Designing a nanobody against a Microvirga DUF6538 protein

How can a binder cover a surface that is partly oily and partly charged? On this DUF6538 domain-containing protein from Microvirga, the site joins nonpolar strand and loop residues to a helix bearing both acidic and basic side chains. All structures and effects described here come from computation, not experiment.

Target sequence: MVLKMASPWKDPKSGVFYLRVRVPTDLRAKVKGQTIGLPIGDKIVQAKAGETVKASLRTRDPREAKVRFSTALTALNDYWEAVRKGSQRLS

Starting nanobody, the first lead: QVQLQESGGGLVQAGSSLRLACAATGSISGRRTMGWYRQAPGKQRGMVAIISYKGNAFYADSVKGRFTISRDNAKNTVYLQMNSLKPEDTATYYCHAYGYYVSGGNVEYASYWGQGTQVTVSS

In silico complex, binder last:
Amino acid sequence: MVLKMASPWKDPKSGVFYLRVRVPTDLRAKVKGQTIGLPIGDKIVQAKAGETVKASLRTRDPREAKVRFSTALTALNDYWEAVRKGSQRLS
Amino acid sequence: QVQLQESGGGLVQAGSSLRLACAATGSISGRRTMGWYRQAPGKQRGMVAIISYKGNAFYADSVKGRFTISRDNAKNTVYLQMNSLKPEDTATYYCHAYGYYVSGGNVEYASYWGQGTQVTVSS
Repeated sequence: MVLKMASPWKDPKSGVFYLRVRVPTDLRAKVKGQTIGLPIGDKIVQAKAGETVKASLRTRDPREAKVRFSTALTALNDYWEAVRKGSQRLS
Repeated sequence: QVQLQESGGGLVQAGSSLRLACAATGSISGRRTMGWYRQAPGKQRGMVAIISYKGNAFYADSVKGRFTISRDNAKNTVYLQMNSLKPEDTATYYCHAYGYYVSGGNVEYASYWGQGTQVTVSS
């Protein structure tokens, strides 16, 4: 489905923006319960993988949230690529 | 593990251009997203630009259209071309690299910072 781009989700209670992204179907069993370090601002936010990955963007400012979302989503896509390539590429 | 070496900073007049480079060396065991952050005295360190291993770039609004990030994966080097520099761009610019690697059956996260390079833009 190409009609809607992923974007920051605003928690209406707190006003804080979140990344909330579905785990790819092919990876769900592999990543279930794993903790993912995501760069958000100048800090690493830990997020647990279930059916989705949910992480605070640590801001109520929508412009800052957009930047932080793009950064974190880029990192998450790199995480998916690392999982797909598997453990055969250990250091 | 990974060492980051920044270069290209200096003192320039407003309107000038500079090109920063950040070379990553050491044990490279995963995909790396690299980028530039900056910090002026009394301010928090803020993202300027990042580029994923595949070349997807993202910019802070304050530099969009003036700065361009690029990378050379063969050299593990990221560049920041800074055009139309303003006094407000004066800061220490830090290179940041992060990525994921597999260790013991788990995907792990690693993050590295450079020592910084000074950019000073005079009016």

Numbering runs sequentially along each chain, not by an antibody scheme. Residues belong to the nanobody unless assigned to the target.

1. In CDR1, R31 lies against the target's like-charged K85, and in CDR3, V102 touches target L90. Does R31E/V102R damage predicted binding? It doesn't; binding holds about steady, and the lead stays. E31 forms a salt bridge with target K85 and R102 meets target G86, so relieving the apparent repulsion brings no net gain here.

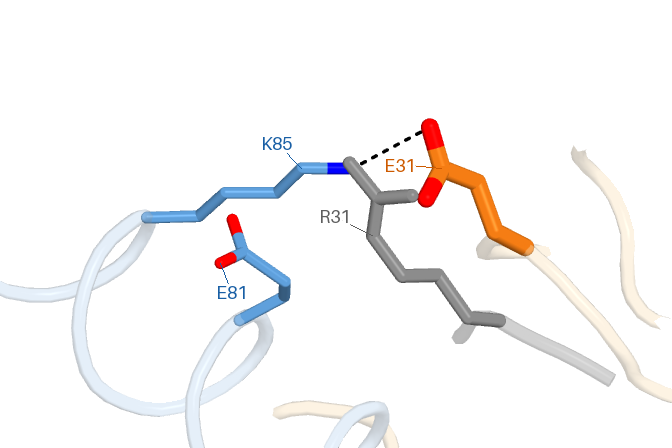
R31E beside target E81 and K85, with the old side chain gray, the new one orange and target residues blue. Throughout, dashed lines are the polar contacts of just the one model drawn; the text goes by what most predictions agree on, which may be fewer bonds.

2. Y53 in CDR2 grazes target D78. Y100 in CDR3 rests on target I36, A75, D78 and Y79 and hydrogen-bonds to the target's G37 backbone. If built, would Y53H/Y100L outbind the current lead? Probably not; it is predicted to fall short. No reliable pose emerges, perhaps because leucine lacks tyrosine's reach and hydroxyl.

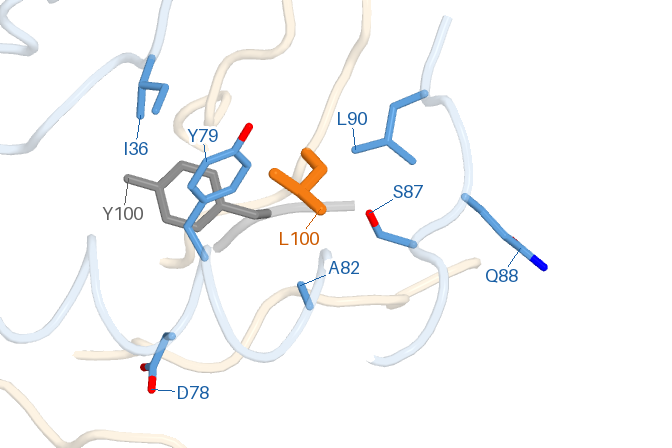
Y100L with target I36, D78, Y79 and L90.

3. K54 in CDR2 pairs with target E81, Y100 spans the target's strand and helix, and G105 in CDR3 brushes target Q34. Which way does predicted affinity move with K54R/Y100V/G105Q? Downward. The model cannot place this variant with confidence. Shrinking Y100 is a shared suspect with round 2, though neither round isolates it.

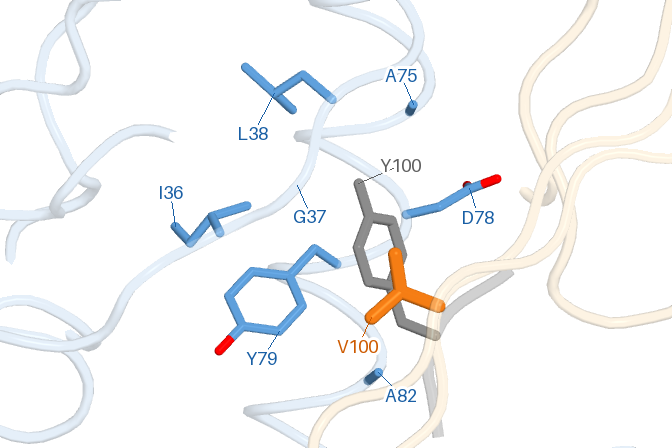
Y100V with target G37, A75, D78 and Y79.

4. F58 in CDR2 covers target S70 and T74, while Y98 in CDR3 sits against target P39 and A75. In the model, does F58N/Y98K tighten or loosen the complex? It loosens it greatly. The pose becomes uncertain, plausibly because polar side chains replace two rings that covered nonpolar surface.

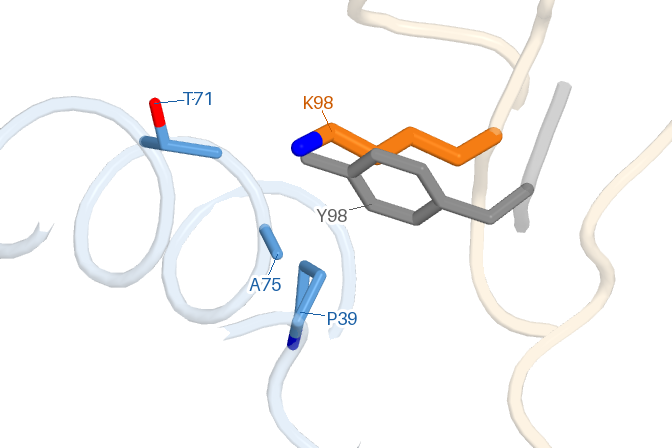
Y98K with target P39, T71 and A75.

5. In CDR2, I50 contacts target T71 and T74, and S52 skims target T74 and D78; Y98 leans on target P39 and A75. Does I50N/S52R/Y98L harm modelled binding? It does, severely. No dependable pose remains, but lost packing at 50 or 98, or crowding at 52, could be responsible.

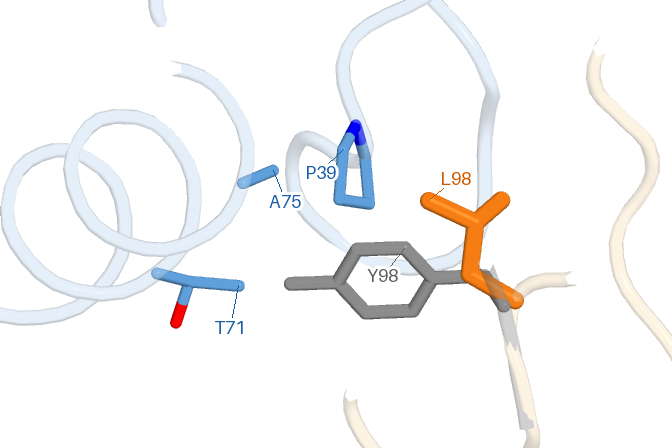
Y98L, overlaid on the earlier pose, with target P39, T71 and A75.

6. Y59 in CDR2 has no stable contact, whereas Y109 in CDR3 lies across target G37, P39 and I44. Would Y59W/Y109R beat the current lead? Probably not; weaker binding is expected. Its placement is unresolved, but arginine's charge seems a poor match for that nonpolar patch.

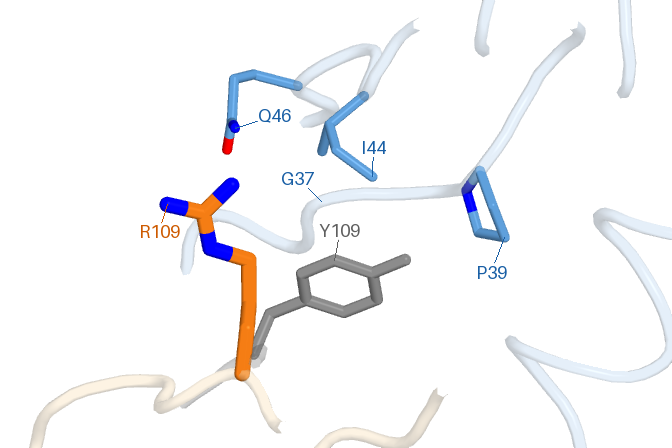
Y109R with target G37, P39, I44 and Q46.

7. S52 sits at the edge of target T74 and D78, and Y100 reaches the target's G37 backbone. Where does S52K/Y100I take computed affinity? Down, with no trustworthy pose. Like leucine and valine, isoleucine cannot supply that hydrogen bond, although the longer side chain at 52 may also hurt.

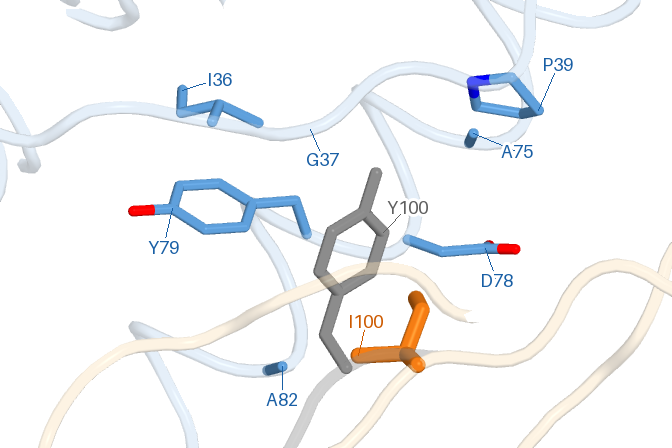
Y100I with target G37, A75, D78 and Y79.

8. K54 makes a salt bridge to target E81, and V102 touches target L90. Does K54R/V102R tighten or loosen the modelled complex? It tightens it, and this variant becomes the current lead. R54 bridges both target D78 and E81, as its broad guanidinium group allows. R102 lies on target G86 and S87, hydrogen-bonding to the former's backbone. Framework Y37 and W113 also reach target G41 and D42, respectively. V102R brought no net gain in round 1, which suggests a role for R54, but neither mutation is tested alone.

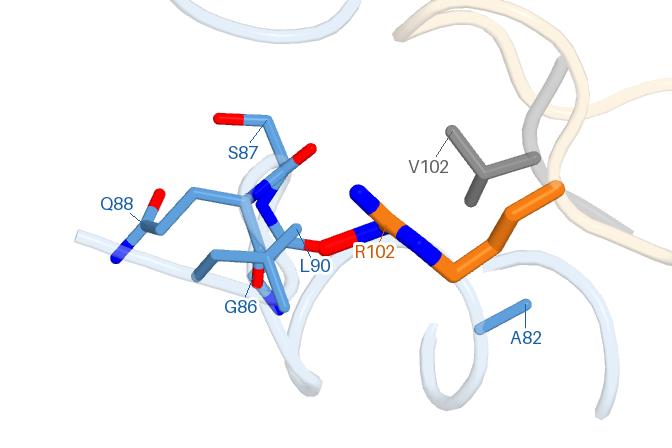
V102R with target G86, S87 and L90.

9. In the current lead, R31 pairs with target E81, T33 in CDR1 grazes target T74 and D78, and Y109 covers target G37 and I44 while hydrogen-bonding to target Q46. Does R31K/T33N/Y109F impair predicted binding? It does. N33 hydrogen-bonds to target D78, but K31 loses the salt bridge and stays near target K85. F109 contacts target P39 and I44 without the hydrogen bond. These losses may outweigh the gain.

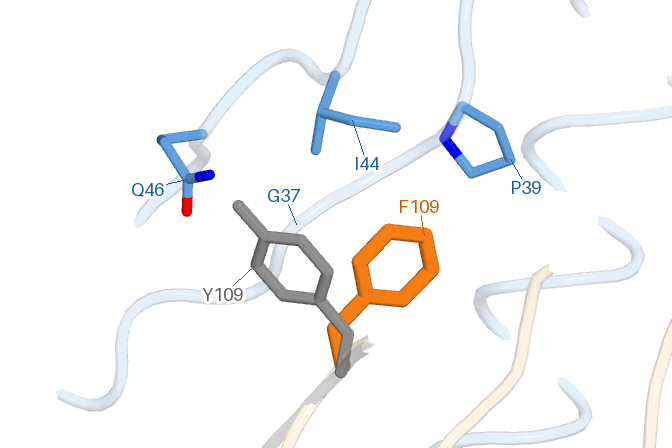
Y109F with target G37, P39, I44 and Q46.

10. F58 rests on target S70 and T74, Y98 on target P39 and A75, and S111 in CDR3 just reaches target I44. Would F58V/Y98W/S111A outdo the current lead? Probably not; they are predicted to be about even, so the lead stands. V58 keeps target S70, W98 contacts target P39 and T71, and A111 makes no lasting contact. Position 98 apparently tolerates another aromatic ring.

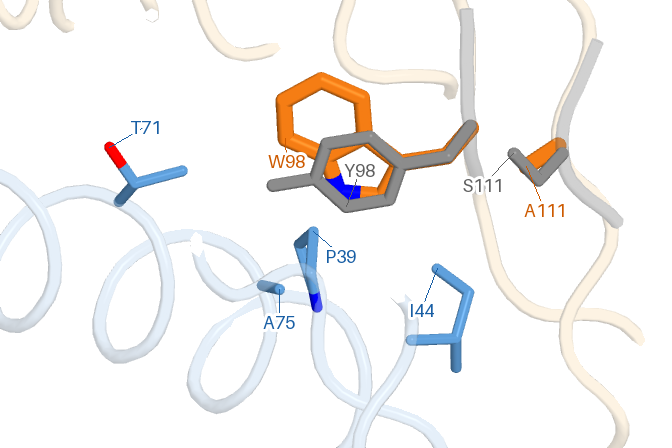
Y98W/S111A with target P39, I44, T71 and A75.

11. F58 covers target S70 and T74, Y109 touches target G37, I44 and Q46, and S111 brushes target I44. Which direction does predicted affinity take with F58I/Y109L/S111H? Upward, and all three mutations enter the current lead. I58 settles on target S70 and T71, L109 retains target G37 and I44, and H111 joins it against that isoleucine. A closer nonpolar fit may be the reason, and the hydrogen bond to target Q46 appears dispensable.

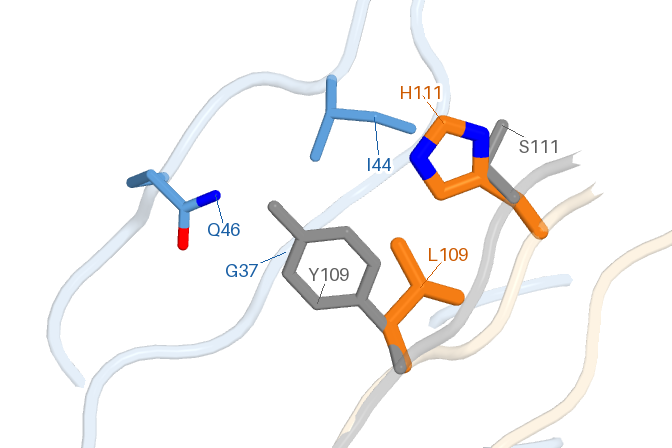
Y109L/S111H with target G37, I44 and Q46.

12. R31 now lacks a steady partner, T33 hydrogen-bonds to target D78, and I58 contacts target S70 and T71. Is the modelled complex tighter or looser with R31L/T33R/I58N? It is looser. L31 finds no partner, and R33 gains a salt bridge to target D78, but N58 only skims the helix and I50 loses target T71. The added charge pairing seemingly cannot repay the lost packing.

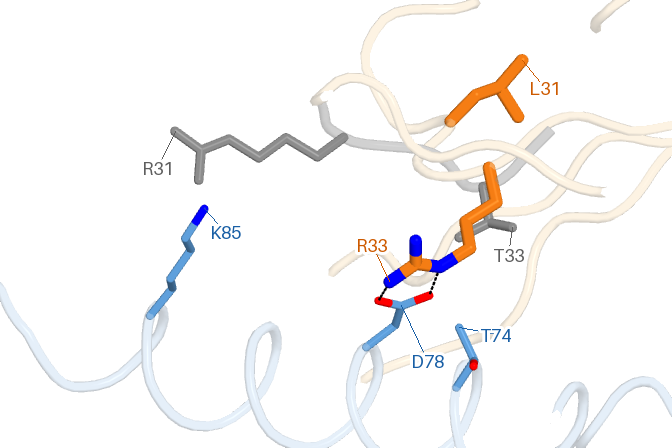
T33R/R31L with target T74, D78 and K85.

13. Y100 rests on target A75, D78 and Y79 and bonds to the target's G37 backbone; L109 touches target G37 and I44. Does Y100E/L109I damage computed binding? It does, badly. No convincing pose is found. Glutamate would put a negative charge beside target D78, a likelier cause than exchanging leucine for its isomer.

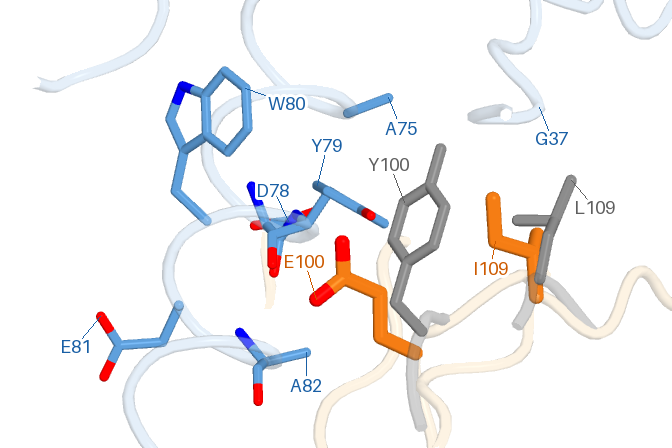
Y100E/L109I, overlaid on the earlier pose, with target G37, A75, D78 and Y79.

14. Y59 grazes target V67, while Y100 links the target's G37 backbone to its helix. Would Y59G/Y100W surpass the current lead? Probably not; it is predicted to fall far short. The pose shifts, G59 has no steady contact, and W100 meets target Y79 and L90 without the backbone hydrogen bond. An aromatic ring alone seems insufficient, though glycine may also destabilize CDR2.

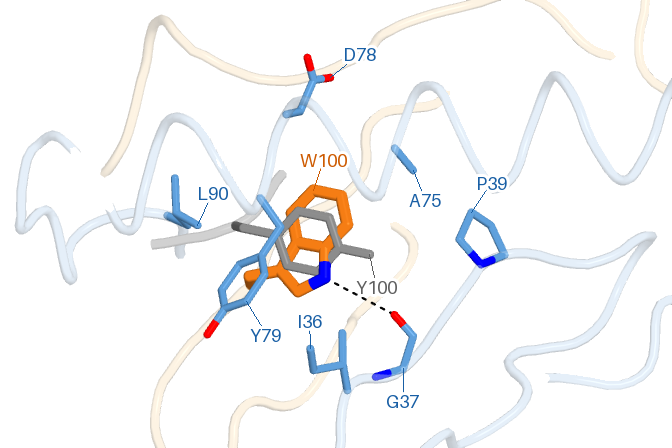
Y100W with target G37, A75, Y79 and L90.

15. T33 bonds to target D78, Y98 covers target P39 and A75, and Y100 sits between target G37 and Y79. How does expected affinity respond to T33R/Y98K/Y100W? It drops steeply. The pose is indeterminate; losing both central tyrosines is a plausible cause, though blame cannot be apportioned.

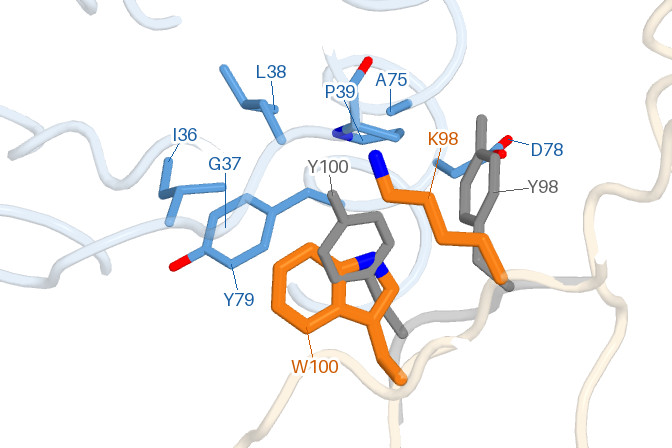
Y100W/Y98K, overlaid on the earlier pose, with target G37, P39, A75 and Y79.

16. Neither S52 nor CDR3's G99 holds a steady contact in the current lead. Does S52T/G99A tighten or loosen the modelled complex? It tightens it, and both mutations are carried forward. T52 only grazes target T74, and A99 target L90, which explains little. Elsewhere, CDR1's S27 makes a backbone hydrogen bond with target S91, and I28 meets target L90. The added methyl groups may help indirectly by settling the loops.

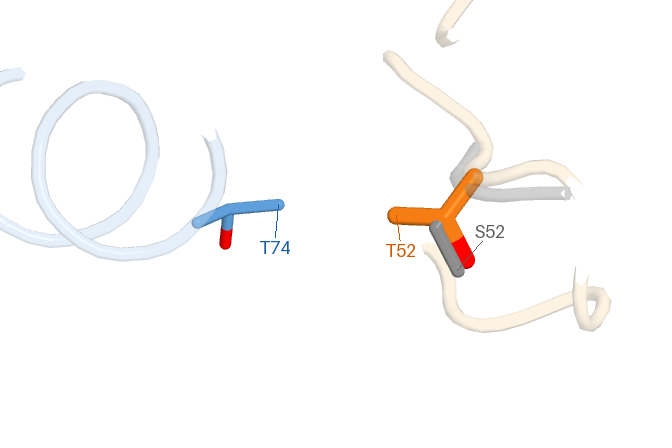
S52T beside target T74.

17. R31 pairs with target E81 near target K85, and Y101 in CDR3 brushes target S87, Q88 and R89. Does R31E/Y101I hurt predicted binding? It doesn't; binding is roughly unchanged, and the lead stays. E31 switches its salt bridge to target K85, I101 has no stable contact, and S27 and I28 lose their hold on the target's tail. As in round 1, either charge seems to suit position 31.

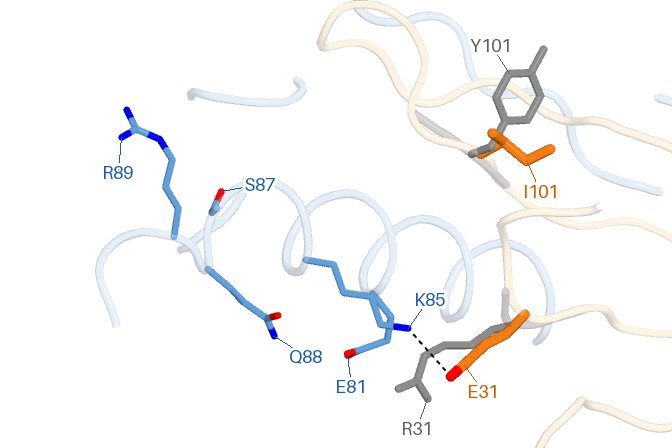
R31E/Y101I with target E81, K85, S87, Q88 and R89.

The best design overall comes from round 16 and carries S52T/K54R/F58I/G99A/V102R/Y109L/S111H. It has a confidently modelled interface and is predicted to bind far better than the starting nanobody.

Its sequence: QVQLQESGGGLVQAGSSLRLACAATGSISGRRTMGWYRQAPGKQRGMVAIITYRGNAIYADSVKGRFTISRDNAKNTVYLQMNSLKPEDTATYYCHAYAYYRSGGNVELAHYWGQGTQVTVSS

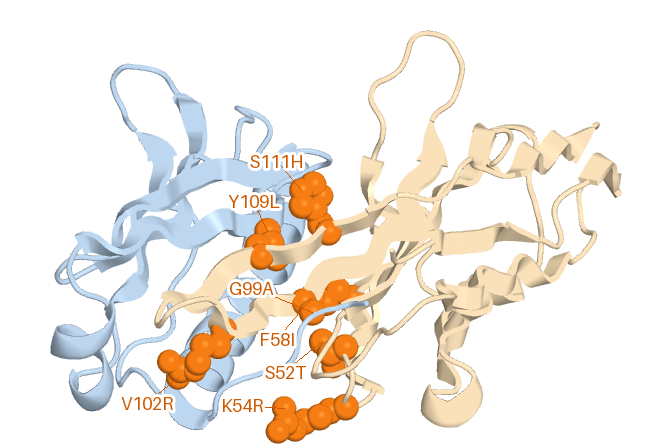
The final complex, with the target pale blue, the nanobody pale orange and side chains that differ from the start as orange spheres.

What does this target want? Since mutations came in groups, individual preferences are inferences. The predictions favor tyrosine at 100, bonded to the target's G37 backbone and seated on its helix, and an aromatic ring at 98 against target P39. They favor isoleucines at 50 and 58 over target T71, and L109 with H111 against target I44. Arginine at 54 and threonine at 33 suit the target's acidic E81 and D78, while small side chains at 52 and 99 accompany CDR1 contacts with the target's tail. The predictions argue against replacing Y100, putting asparagine at 50 or 58, or placing long cationic side chains at 52, 98 or 109. An extra salt bridge is no guarantee of better predicted binding.